The surface covered by this binder lies across several strands of a DUF35 domain-containing protein from Bacillaceae and extends onto neighbouring loops and helices. It mixes aliphatic and aromatic side chains with polar and charged ones. The binder, a 65-residue minibinder, meets it mainly with its second and fourth helices.

Target sequence: MSEETTLEELLPVITDFNKHYYDSLEKGELVAKKCNDCDHSFLPAAKYCPNCLSENVDWKVLSGEGTVYSWVEYHRPYHEAFKDKVPYVVAIVELKEGPRLISNIIDYDLNTLKVGTQVEAVFTKGFSNFPMVNFREK

Starting binder sequence: SRREEAREQLLEALESANDPSVRKLLREIVNIYFPDDPELRKAKPKKGSKDKAPELLFIIKYLLQ

Structure prediction before any mutation:
């Protein structure tokens, strides 16, 4: 990928596999796949449970609660449109139900933000009004 | 695909980042999104490279959402 990526190129491509995830974000709900055979919850969505390889998986609404697994803060914007949105935190959040995902931490205090900090989902709109989930300190 | 584009950015970040906290984050992204990718698992910083991970993580986050 070139270094000059437009924001439109960063928008998700909606597919049969990810449509429900984004529809749920629009409604203020965070969802993950859950295996009916072994009870494993996972993201990103897949046809087969990564724990037992079962195809018997369904979407389930999650609590939106989690903890910071790892994080870094950056002060340099990637794109001119984000020039005034620095600093920002990129994090892996481990959800209460088990899945981990990449996201941003917002409304954080660097004196308290650490691995294990409890966070909750905040449902927002990103570029071009696309539905997103970020996390804030509880 | 967004996934393949994210893979390319992730490899570049892994080949340029030396900060242990950044590397931990990058390795977790590999574990979550590309668990069966040996090239990503083996990637190490190239000597003398400038750390590009901050900018690339911004892109990677959007591409993998």
């Amino acid at each position: 990928m070139s270094e000059e990526t437009t924001l439109e190129e960063l928008l998700p491509v909606i597919t049969d596999f990810n449509k429900h995830y984004y529809d749920s974000l629009e409604k203020g709900e965070l969802v993950a796949k859950k295996c009916n055979d072994c009870d494993h919850s996972f993201l990103p969505a897949a046809k087969y449970c990564p724990n037992c390889l079962s195809e018997n998986v369904d979407w389930k609404v999650l609590s939106g609660e989690g903890t910071v697994y790892s994080w870094v803060e950056y002060h340099r914007p990637y794109h001119e449109a984000f020039k005034d949105k620095v600093p920002y935190v990129v994090a892996i959040v481990e959800l209460k139900e088990g899945p981990r995902l990449i996201s941003n931490i917002i409304d954080y205090d660097l004196n308290t933000l650490k691995v294990g900090t409890q966070v909750e989902a905040v449902f927002t709109k990103g570029f071009s009004n696309f539905p997103m989930v970020n996390f804030r300190e509880k | 695909s967004r996934r393949e584009e994210a893979r390319e950015q992730l490899l570049e970040a892994l080949e340029s980042a030396n900060d242990p906290s950044v590397r931990k984050l990058l390795r977790e992204i590999v574990n979550i999104y590309f668990p069966d990718d040996p090239e990503l698992r083996k990637a190490k910083p190239k000597k003398g490279s400038k750390d590009k991970a901050p900018e690339l993580l911004f892109i990677i986050k959007y591409l993998l959402q």

All structures and binding outcomes here are computed predictions, and none has been measured. Each mutant makes one change to the parent sequence, meaning the best binder so far, and is compared with that parent.

Binder Glu28, in helix 2, rests against target Tyr69 and forms a salt bridge with target Arg100. After Glu28Tyr, is the binder predicted to bind more or less avidly?

Less avidly, it seems, so the parent sequence stays. The mutant cannot be placed on the target with confidence, leaving its contacts unknown. Removing a negative charge near the arginine is one plausible cost.

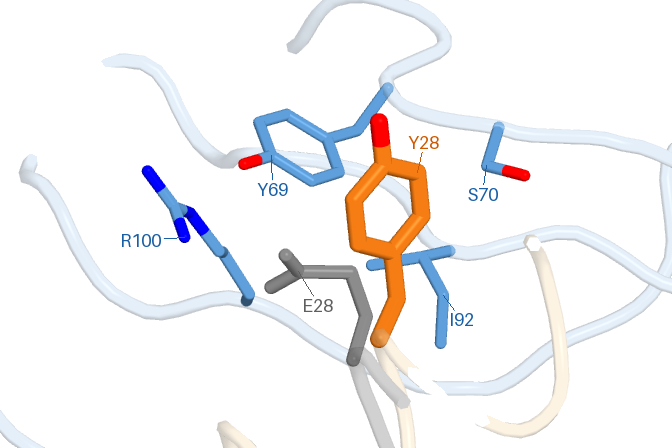
Glu28Tyr is shown with the old side chain in gray, the new one in orange, and target Tyr69, Ser70, Ile92 and Arg100 in blue. Only one of the repeated predictions is pictured each time, with dashes for its possible hydrogen bonds; the text follows the consensus of the predictions, so the two can differ.

Binder Ala53, in helix 4, only grazes target Tyr74. If we swap in Ala53Leu, does the binder hold on any differently?

Yes, its predicted hold weakens, and the change is dropped. Leucine makes no more of that contact, while binder Tyr33 loses its hydrogen bond to the backbone of target Ile102. The added bulk may disturb how the binder sits.

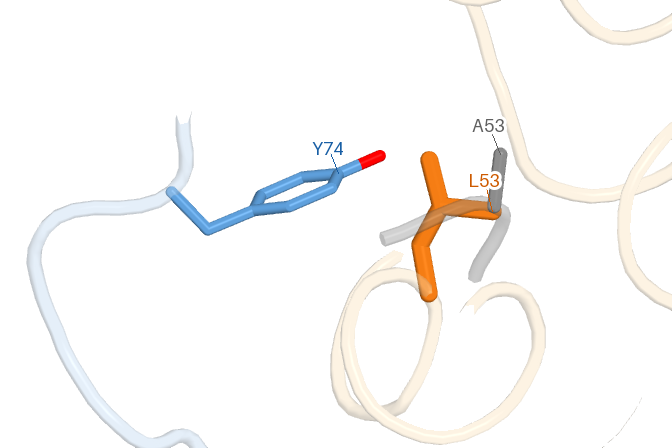
Ala53Leu is shown beside target Tyr74.

Binder Ser21, in helix 2, lightly brushes target Val72. Does the Ser21Ala mutant bind less well than the parent sequence, just as well, or better?

It is predicted to bind better and becomes the parent sequence. Alanine touches the valine just as lightly, so the contacts do not explain the gain. Its greater preference for a helix may contribute.

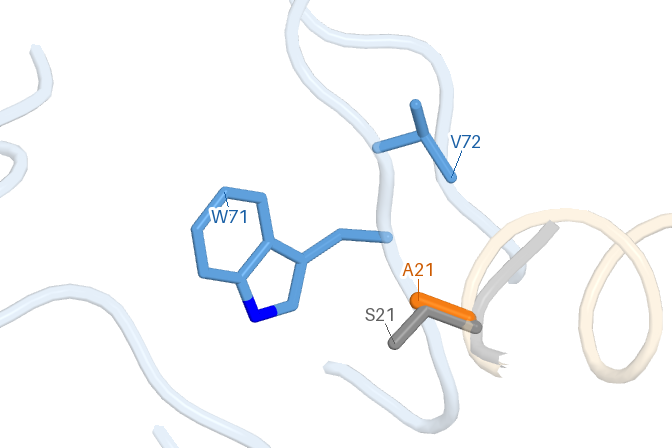
Ser21Ala is shown with target Trp71 and Val72.

Binder Glu28 still lies against target Tyr69 and pairs with target Arg100. Should Glu28Gln be considered a downgrade, an upgrade or a lateral move?

A downgrade, by prediction, so glutamate stays. Glutamine keeps the tyrosine contact and adds a hydrogen bond to it, but the salt bridge disappears. Binder Lys24 and Leu63 also lose contact with target Ser70 and Leu10, respectively. Because glutamine is nearly the same size as glutamate, the result suggests that charge matters here.

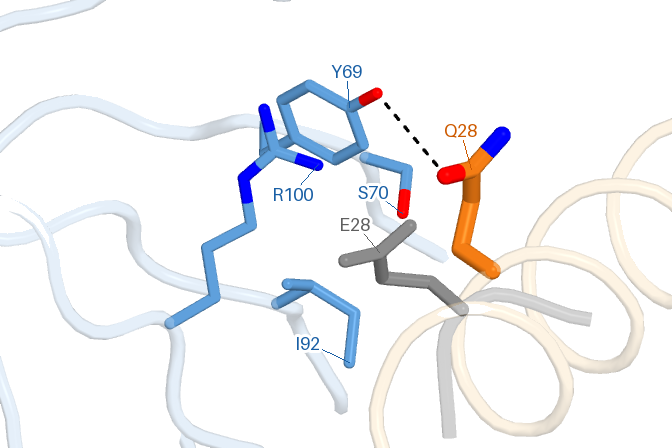
Glu28Gln is shown with target Tyr69, Ser70, Ile92 and Arg100.

Binder Val22, in helix 2, sits against target Val72. Which word fits Val22Glu: beneficial, detrimental or neutral?

Beneficial, the prediction says, and the change joins Ser21Ala in the parent sequence. Glutamate keeps the valine contact and reaches target Tyr74, both resting on it and hydrogen bonding to it. Binder Phe58 gains contacts with target Leu10 and His79, while binder Leu63 leaves that leucine. A longer side chain with a polar tip probably suits the tyrosine, which offers both a ring and a hydroxyl.

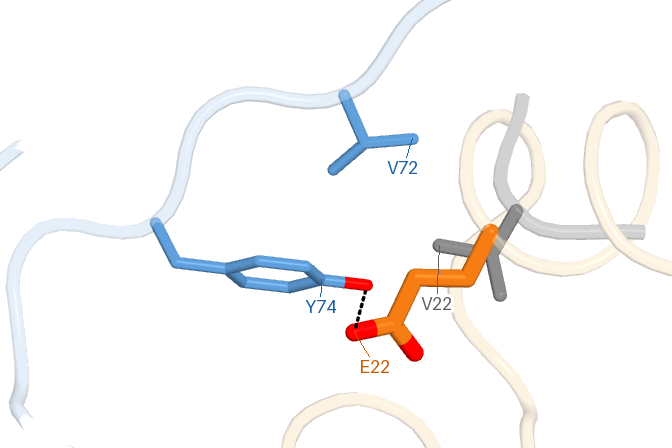
Val22Glu is shown with target Val72 and Tyr74.

Binder Arg2, in helix 1, hydrogen bonds to the backbone of target Glu9 and Leu11 and touches target Glu9 and Val13. Does Arg2Lys bind more tightly or more loosely than the parent sequence?

Neither; it is expected to bind about as well and is not adopted. Lysine keeps both backbone bonds and the valine contact, suggesting that either long, positive side chain can serve.

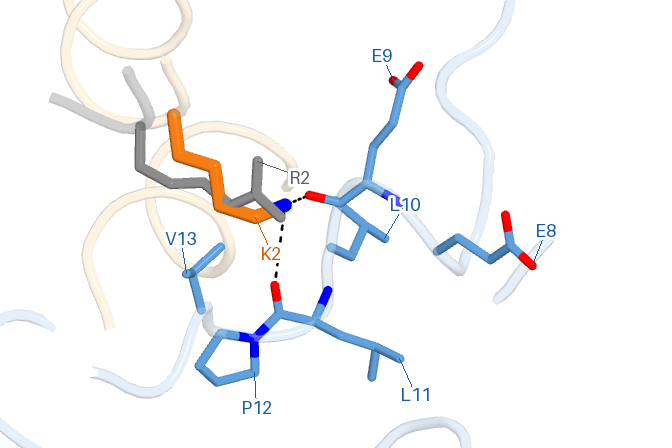
Arg2Lys is shown along the target stretch from Glu8 to Val13.

Binder Tyr33, in helix 2, lies against target Pro44 and Ile102 and hydrogen bonds to the latter's backbone. After Tyr33Lys, is binding more or less avid?

Less avid in the prediction, so tyrosine remains. Lysine retains only the packing against the isoleucine. Among other rearrangements, binder Phe58 loses target Leu10 while binder Arg2 gains it. A flexible, charged chain is probably a poor substitute for a broad ring whose hydroxyl can reach the target backbone.

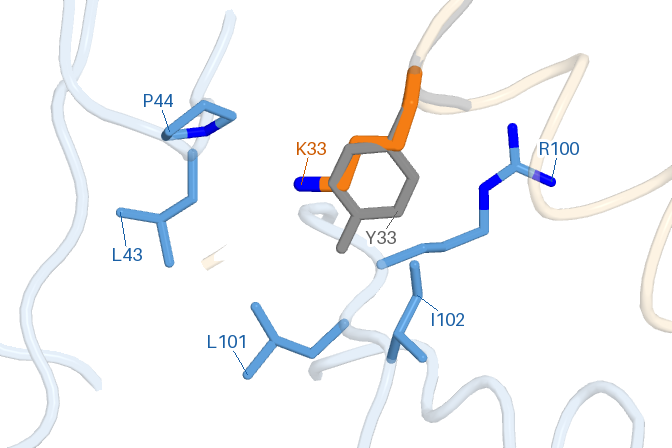
Tyr33Lys is shown with target Pro44, Arg100 and Ile102.

Binder Lys61, in helix 4, contacts target Ile102, Ser103 and Asn104, with a hydrogen bond to the asparagine. With Lys61Val swapped in, does the binder hold on any differently?

Not really; the computed hold is about the same, and the parent sequence stands. Valine touches target Val90, Ile102 and Ser103, and new hydrogen bonds link binder Pro54 and Gln65 to target Tyr88 and Val133, respectively. These gains may offset the lost asparagine bond.

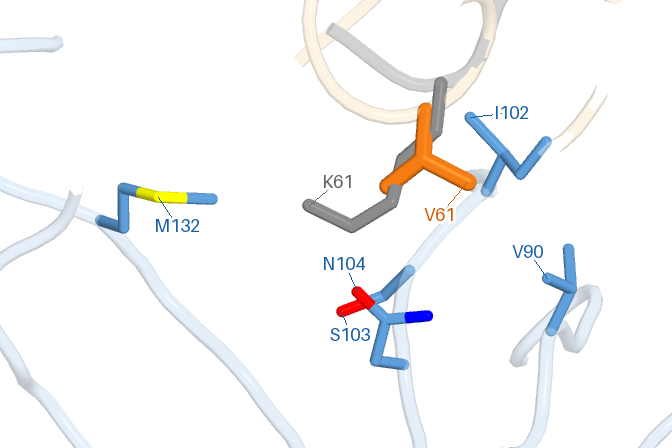
Lys61Val is shown with target Val90, Ile102, Ser103 and Asn104.

Binder Phe58, in helix 4, nestles among target Leu10, His79, Phe82 and Phe127. Does Phe58Ile bind less well than the parent sequence, just as well, or better?

About as well, as modelled, and the change is not kept. Isoleucine finds an overlapping set of partners in target Tyr78, His79, Phe82 and Tyr88. This largely aromatic patch seems able to accept more than one hydrophobic shape.

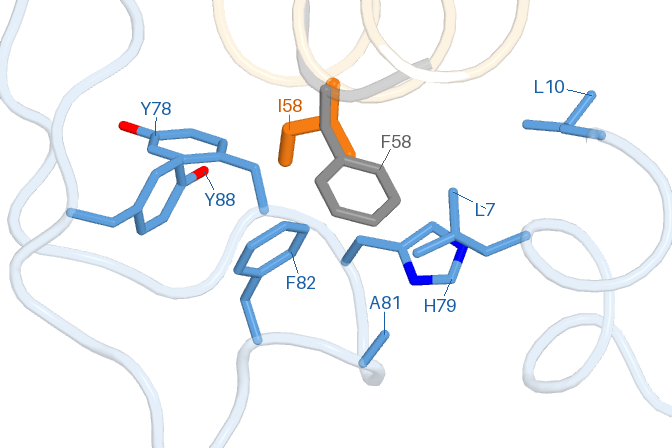
Phe58Ile is shown with target Leu10, Tyr78, His79, Phe82 and Tyr88.

Binder Glu22 touches target Val72 and Tyr74 and hydrogen bonds to the tyrosine. Should we count Glu22Ile as a downgrade, an upgrade or a lateral move?

A predicted downgrade, so glutamate is retained. Isoleucine only skims the valine and loses the tyrosine, and binder Phe58 parts from target Leu10. Both valine and isoleucine now trail glutamate, which supports the idea that this position benefits from reach and a hydrogen-bonding tip.

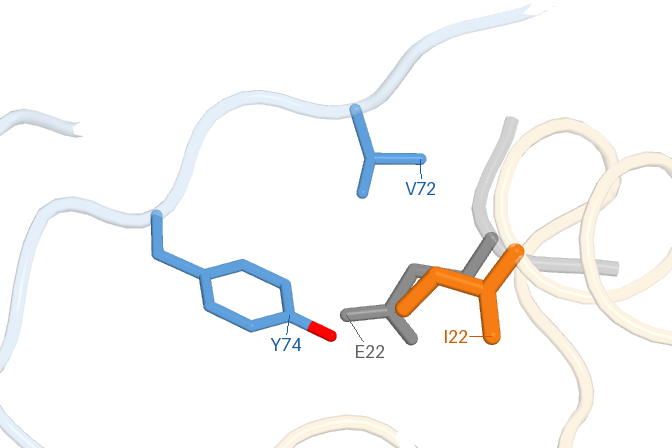
Glu22Ile is shown with target Val72 and Tyr74.

Binder Leu25, in helix 2, lies on the target's strands at Ser70, Val90, Ala91 and Ile92. Is Leu25Phe best called beneficial, detrimental or neutral?

Beneficial, by a large predicted margin, and it enters the parent sequence. Phenylalanine keeps those partners and adds target Trp71 and Val72, probably because its flat ring covers this mostly nonpolar surface more fully. The binder also shifts on the target. Its Glu28 moves from target Tyr69 to Ser70, its Ile32 picks up target Tyr69, and its Tyr33 bonds to the backbone of target Arg100. Binder Arg2 gives up its backbone bonds to target Glu9 and Leu11.

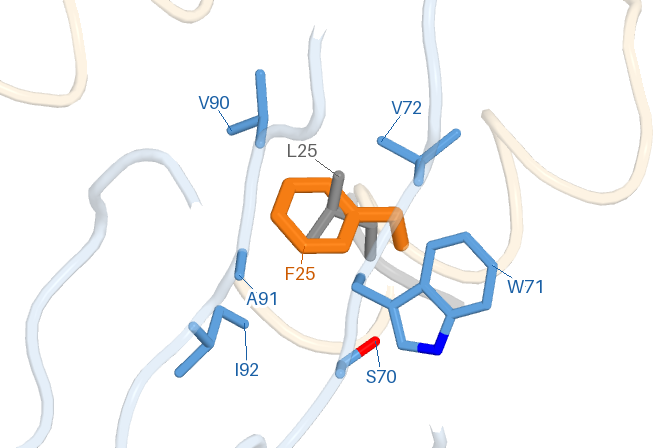
Leu25Phe is shown with target Ser70, Trp71, Val72, Val90, Ala91 and Ile92.

Binder Leu57, in helix 4, leans on target Tyr74. Would Leu57Asn bind more tightly or more loosely than the parent sequence?

Far more loosely, according to the prediction, so leucine stays. Asparagine makes no lasting contact with the target. Target Arg76 trades its salt bridge with binder Glu55 for bridges with binder Glu22 and Asp51, and binder Gln65 loses its hydrogen bond to target Tyr22. The likely cost is the loss of nonpolar cover for target Tyr74, which the new charge pairs apparently cannot repay.

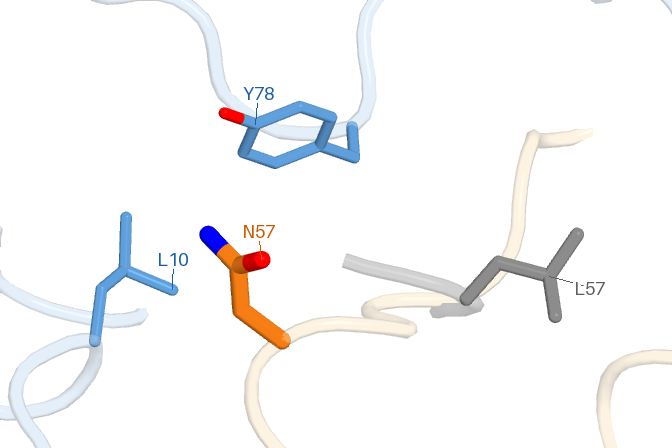
Leu57Asn is shown with target Leu10 and Tyr78, with the old binder laid onto the new pose.

Binder Lys52, in the loop before helix 4, has only glancing contact with target Arg76. After Lys52Pro, does the binder bind more or less avidly?

Much less avidly, the prediction suggests, and the change is discarded. Proline has no steady partner on the target. Nearby, binder Asp51 and Glu55 lose their backbone hydrogen bond and salt bridge to that arginine, and binder Phe58 loses target Leu10. Proline restricts the backbone, so it may reshape a loop that positions its neighbours.

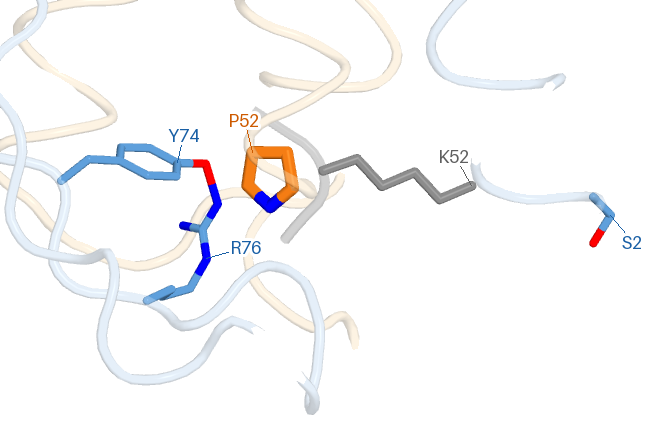
Lys52Pro is shown with target Ser2, Tyr74 and Arg76.

In the current parent sequence, binder Glu28 rests on target Ser70. If we swap in Glu28Tyr in this setting, does the binder hold on any differently?

Yes, its modelled grip loosens, and glutamate stays. Tyrosine touches both target Tyr69 and Ser70, and binder Lys61 gains target Ser103, but binder Gln65 loses its bond to target Tyr22. This parent shows no salt bridge at binder position 28, so that bridge cannot wholly explain the preference for glutamate. A longer-range attraction to target Arg100 remains possible.

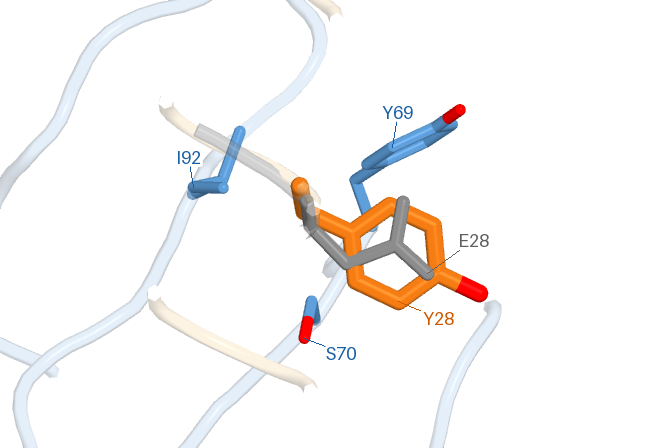
Glu28Tyr is shown with target Tyr69, Ser70 and Ile92.

Binder Phe25 spans target Ser70 to Val72 and Val90 to Ile92. Does Phe25Tyr bind less well than the parent sequence, just as well, or better?

About as well, by prediction, so phenylalanine is kept. Tyrosine covers the same residues and adds a hydrogen bond to the backbone of target Ala91. Other contacts come and go, with binder Tyr33 losing its bond to target Arg100. The shared ring probably supplies the benefit, with no net gain from the hydroxyl.

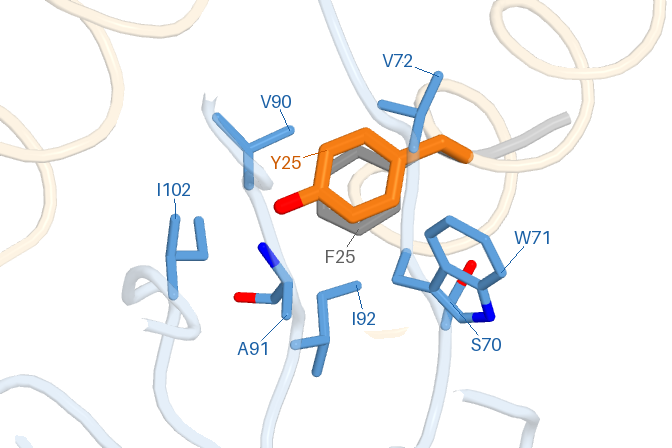
Phe25Tyr is shown with target Ser70, Trp71, Val72, Val90, Ala91 and Ile92.

Binder Leu64, in helix 4, is just within reach of target Leu43, Pro44 and Ile102. Would Leu64Phe be a downgrade, an upgrade or a lateral move?

A large predicted downgrade, leaving the parent sequence as it is. Phenylalanine only brushes target Leu43, Pro44 and Leu101. Binder Glu55 loses target Tyr78 and binder Gln65 its bond to target Tyr22, although binder Asp51 gains a salt bridge with target Arg76. The local contacts do not explain so large a loss; the ring may unsettle helix 4.

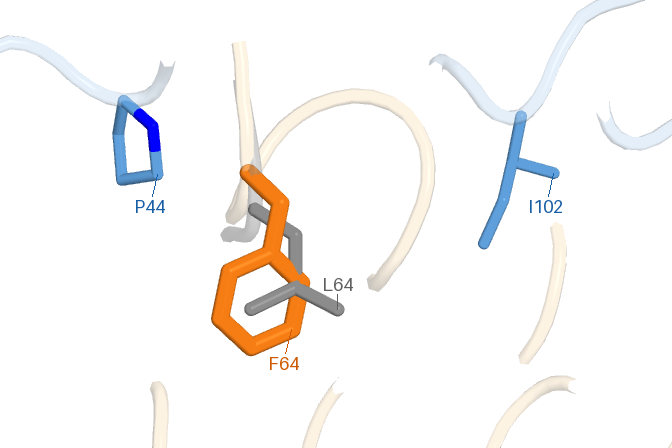
Leu64Phe is shown with target Pro44 and Ile102.

Gln65, at the binder's C terminus, touches target Tyr21 and hydrogen bonds to target Tyr22. Which describes Gln65Ala: beneficial, detrimental or neutral?

Neutral, as computed, and it is not carried forward. Alanine keeps the contact with target Tyr21 and gives up the hydrogen bond. That bond therefore seems dispensable, and its loss alone is unlikely to explain the earlier mutants that lacked it.

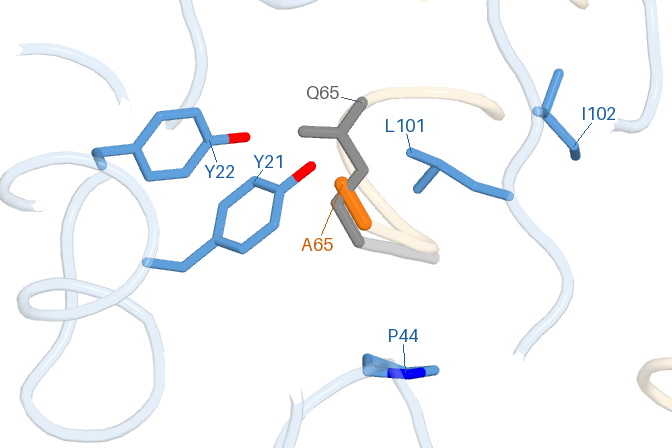
Gln65Ala is shown with target Tyr21, Tyr22 and Pro44.

Binder Glu55, in helix 4, forms a salt bridge with target Arg76 and lies against target Tyr78. Does Glu55Leu bind more tightly or more loosely than the parent sequence?

Neither; predicted binding is about the same, and glutamate remains. Leucine only grazes target Thr5, Leu10 and Tyr78, while binder Gln65 settles against target Tyr22. The salt bridge appears to add little, perhaps because water competes for both charges. The large losses with Leu57Asn and Lys52Pro probably involve more than breaking it.

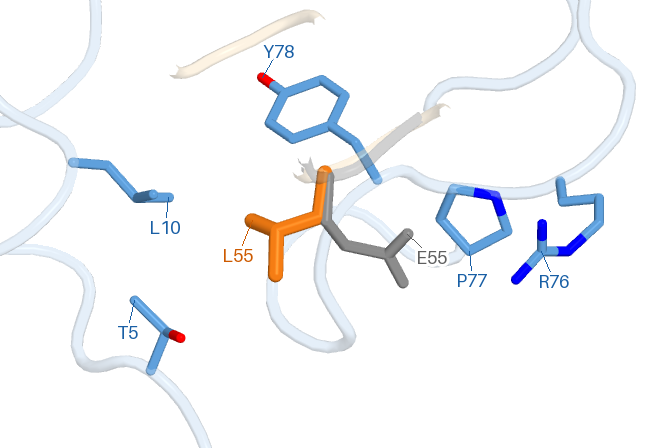
Glu55Leu is shown with target Thr5, Leu10, Arg76 and Tyr78.

The ring of binder Phe25 covers target Ser70, Trp71, Val72, Val90, Ala91 and Ile92. After Phe25Asn, does the binder bind more or less avidly?

Far less avidly in the prediction, and the change is rejected. Asparagine hydrogen bonds to target Ser70 and the backbone of target Val90, but packs only against the serine. The binder shifts, its Ile32 losing target Tyr69 and Ile92 as its Arg2 regains the earlier backbone bonds. Hydrogen bonds from a small polar group apparently cannot replace broad nonpolar contact here.

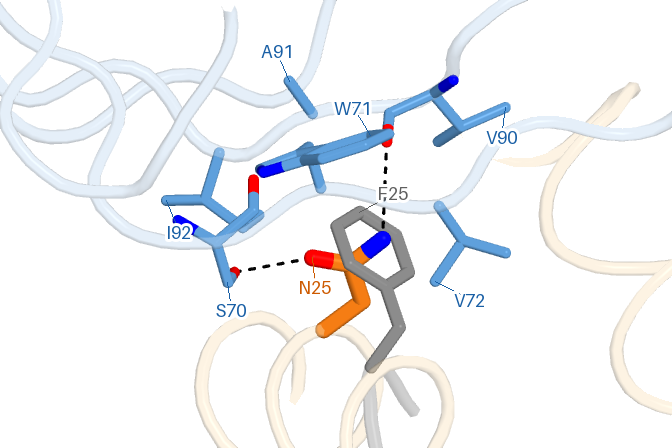
Phe25Asn is shown with target Ser70, Trp71, Val72, Val90, Ala91 and Ile92.

The best design overall is Ser21Ala/Val22Glu/Leu25Phe. It is predicted to bind far better than the starting binder, and its interface is modelled with confidence.

Final binder sequence: SRREEAREQLLEALESANDPAERKFLREIVNIYFPDDPELRKAKPKKGSKDKAPELLFIIKYLLQ

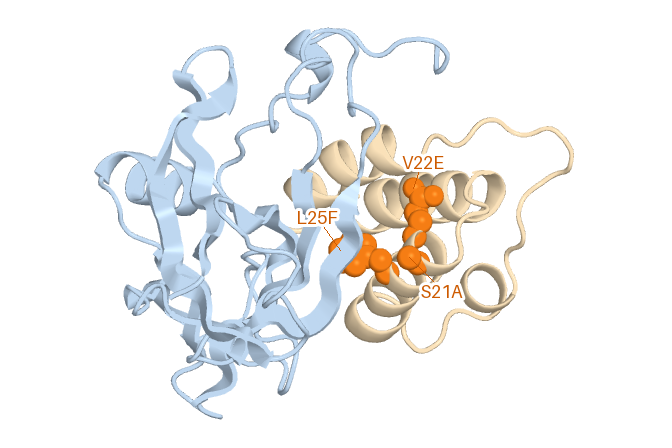
The whole final complex is shown with the target in pale blue, the binder in pale orange, and the side chains changed by Ser21Ala/Val22Glu/Leu25Phe as orange spheres.

Against this target, the predictions favor above all an aromatic ring at binder position 25, either phenylalanine or tyrosine, lying across the target's strands. Along the same binder helix they prefer alanine to serine at 21, glutamate at 22 to reach target Tyr74, glutamate at 28, and tyrosine at 33 to meet the target backbone. Binder Ile29 and Ile32 add nonpolar contact, though neither is tested. On binder helix 4, the predictions favor Leu57 against target Tyr74 and leucine at 64, and accept either phenylalanine or isoleucine at 58.

Binder positions 2, 55, 61 and 65 each tolerate the one substitute tried, so a modelled hydrogen bond or salt bridge need not be important. The predictions argue most strongly against small polar side chains at binder positions 25 and 57, proline at 52 and an aromatic ring at 64. They also disfavor removing the charge at 28, a branched nonpolar side chain at 22, lysine at 33 and leucine at 53.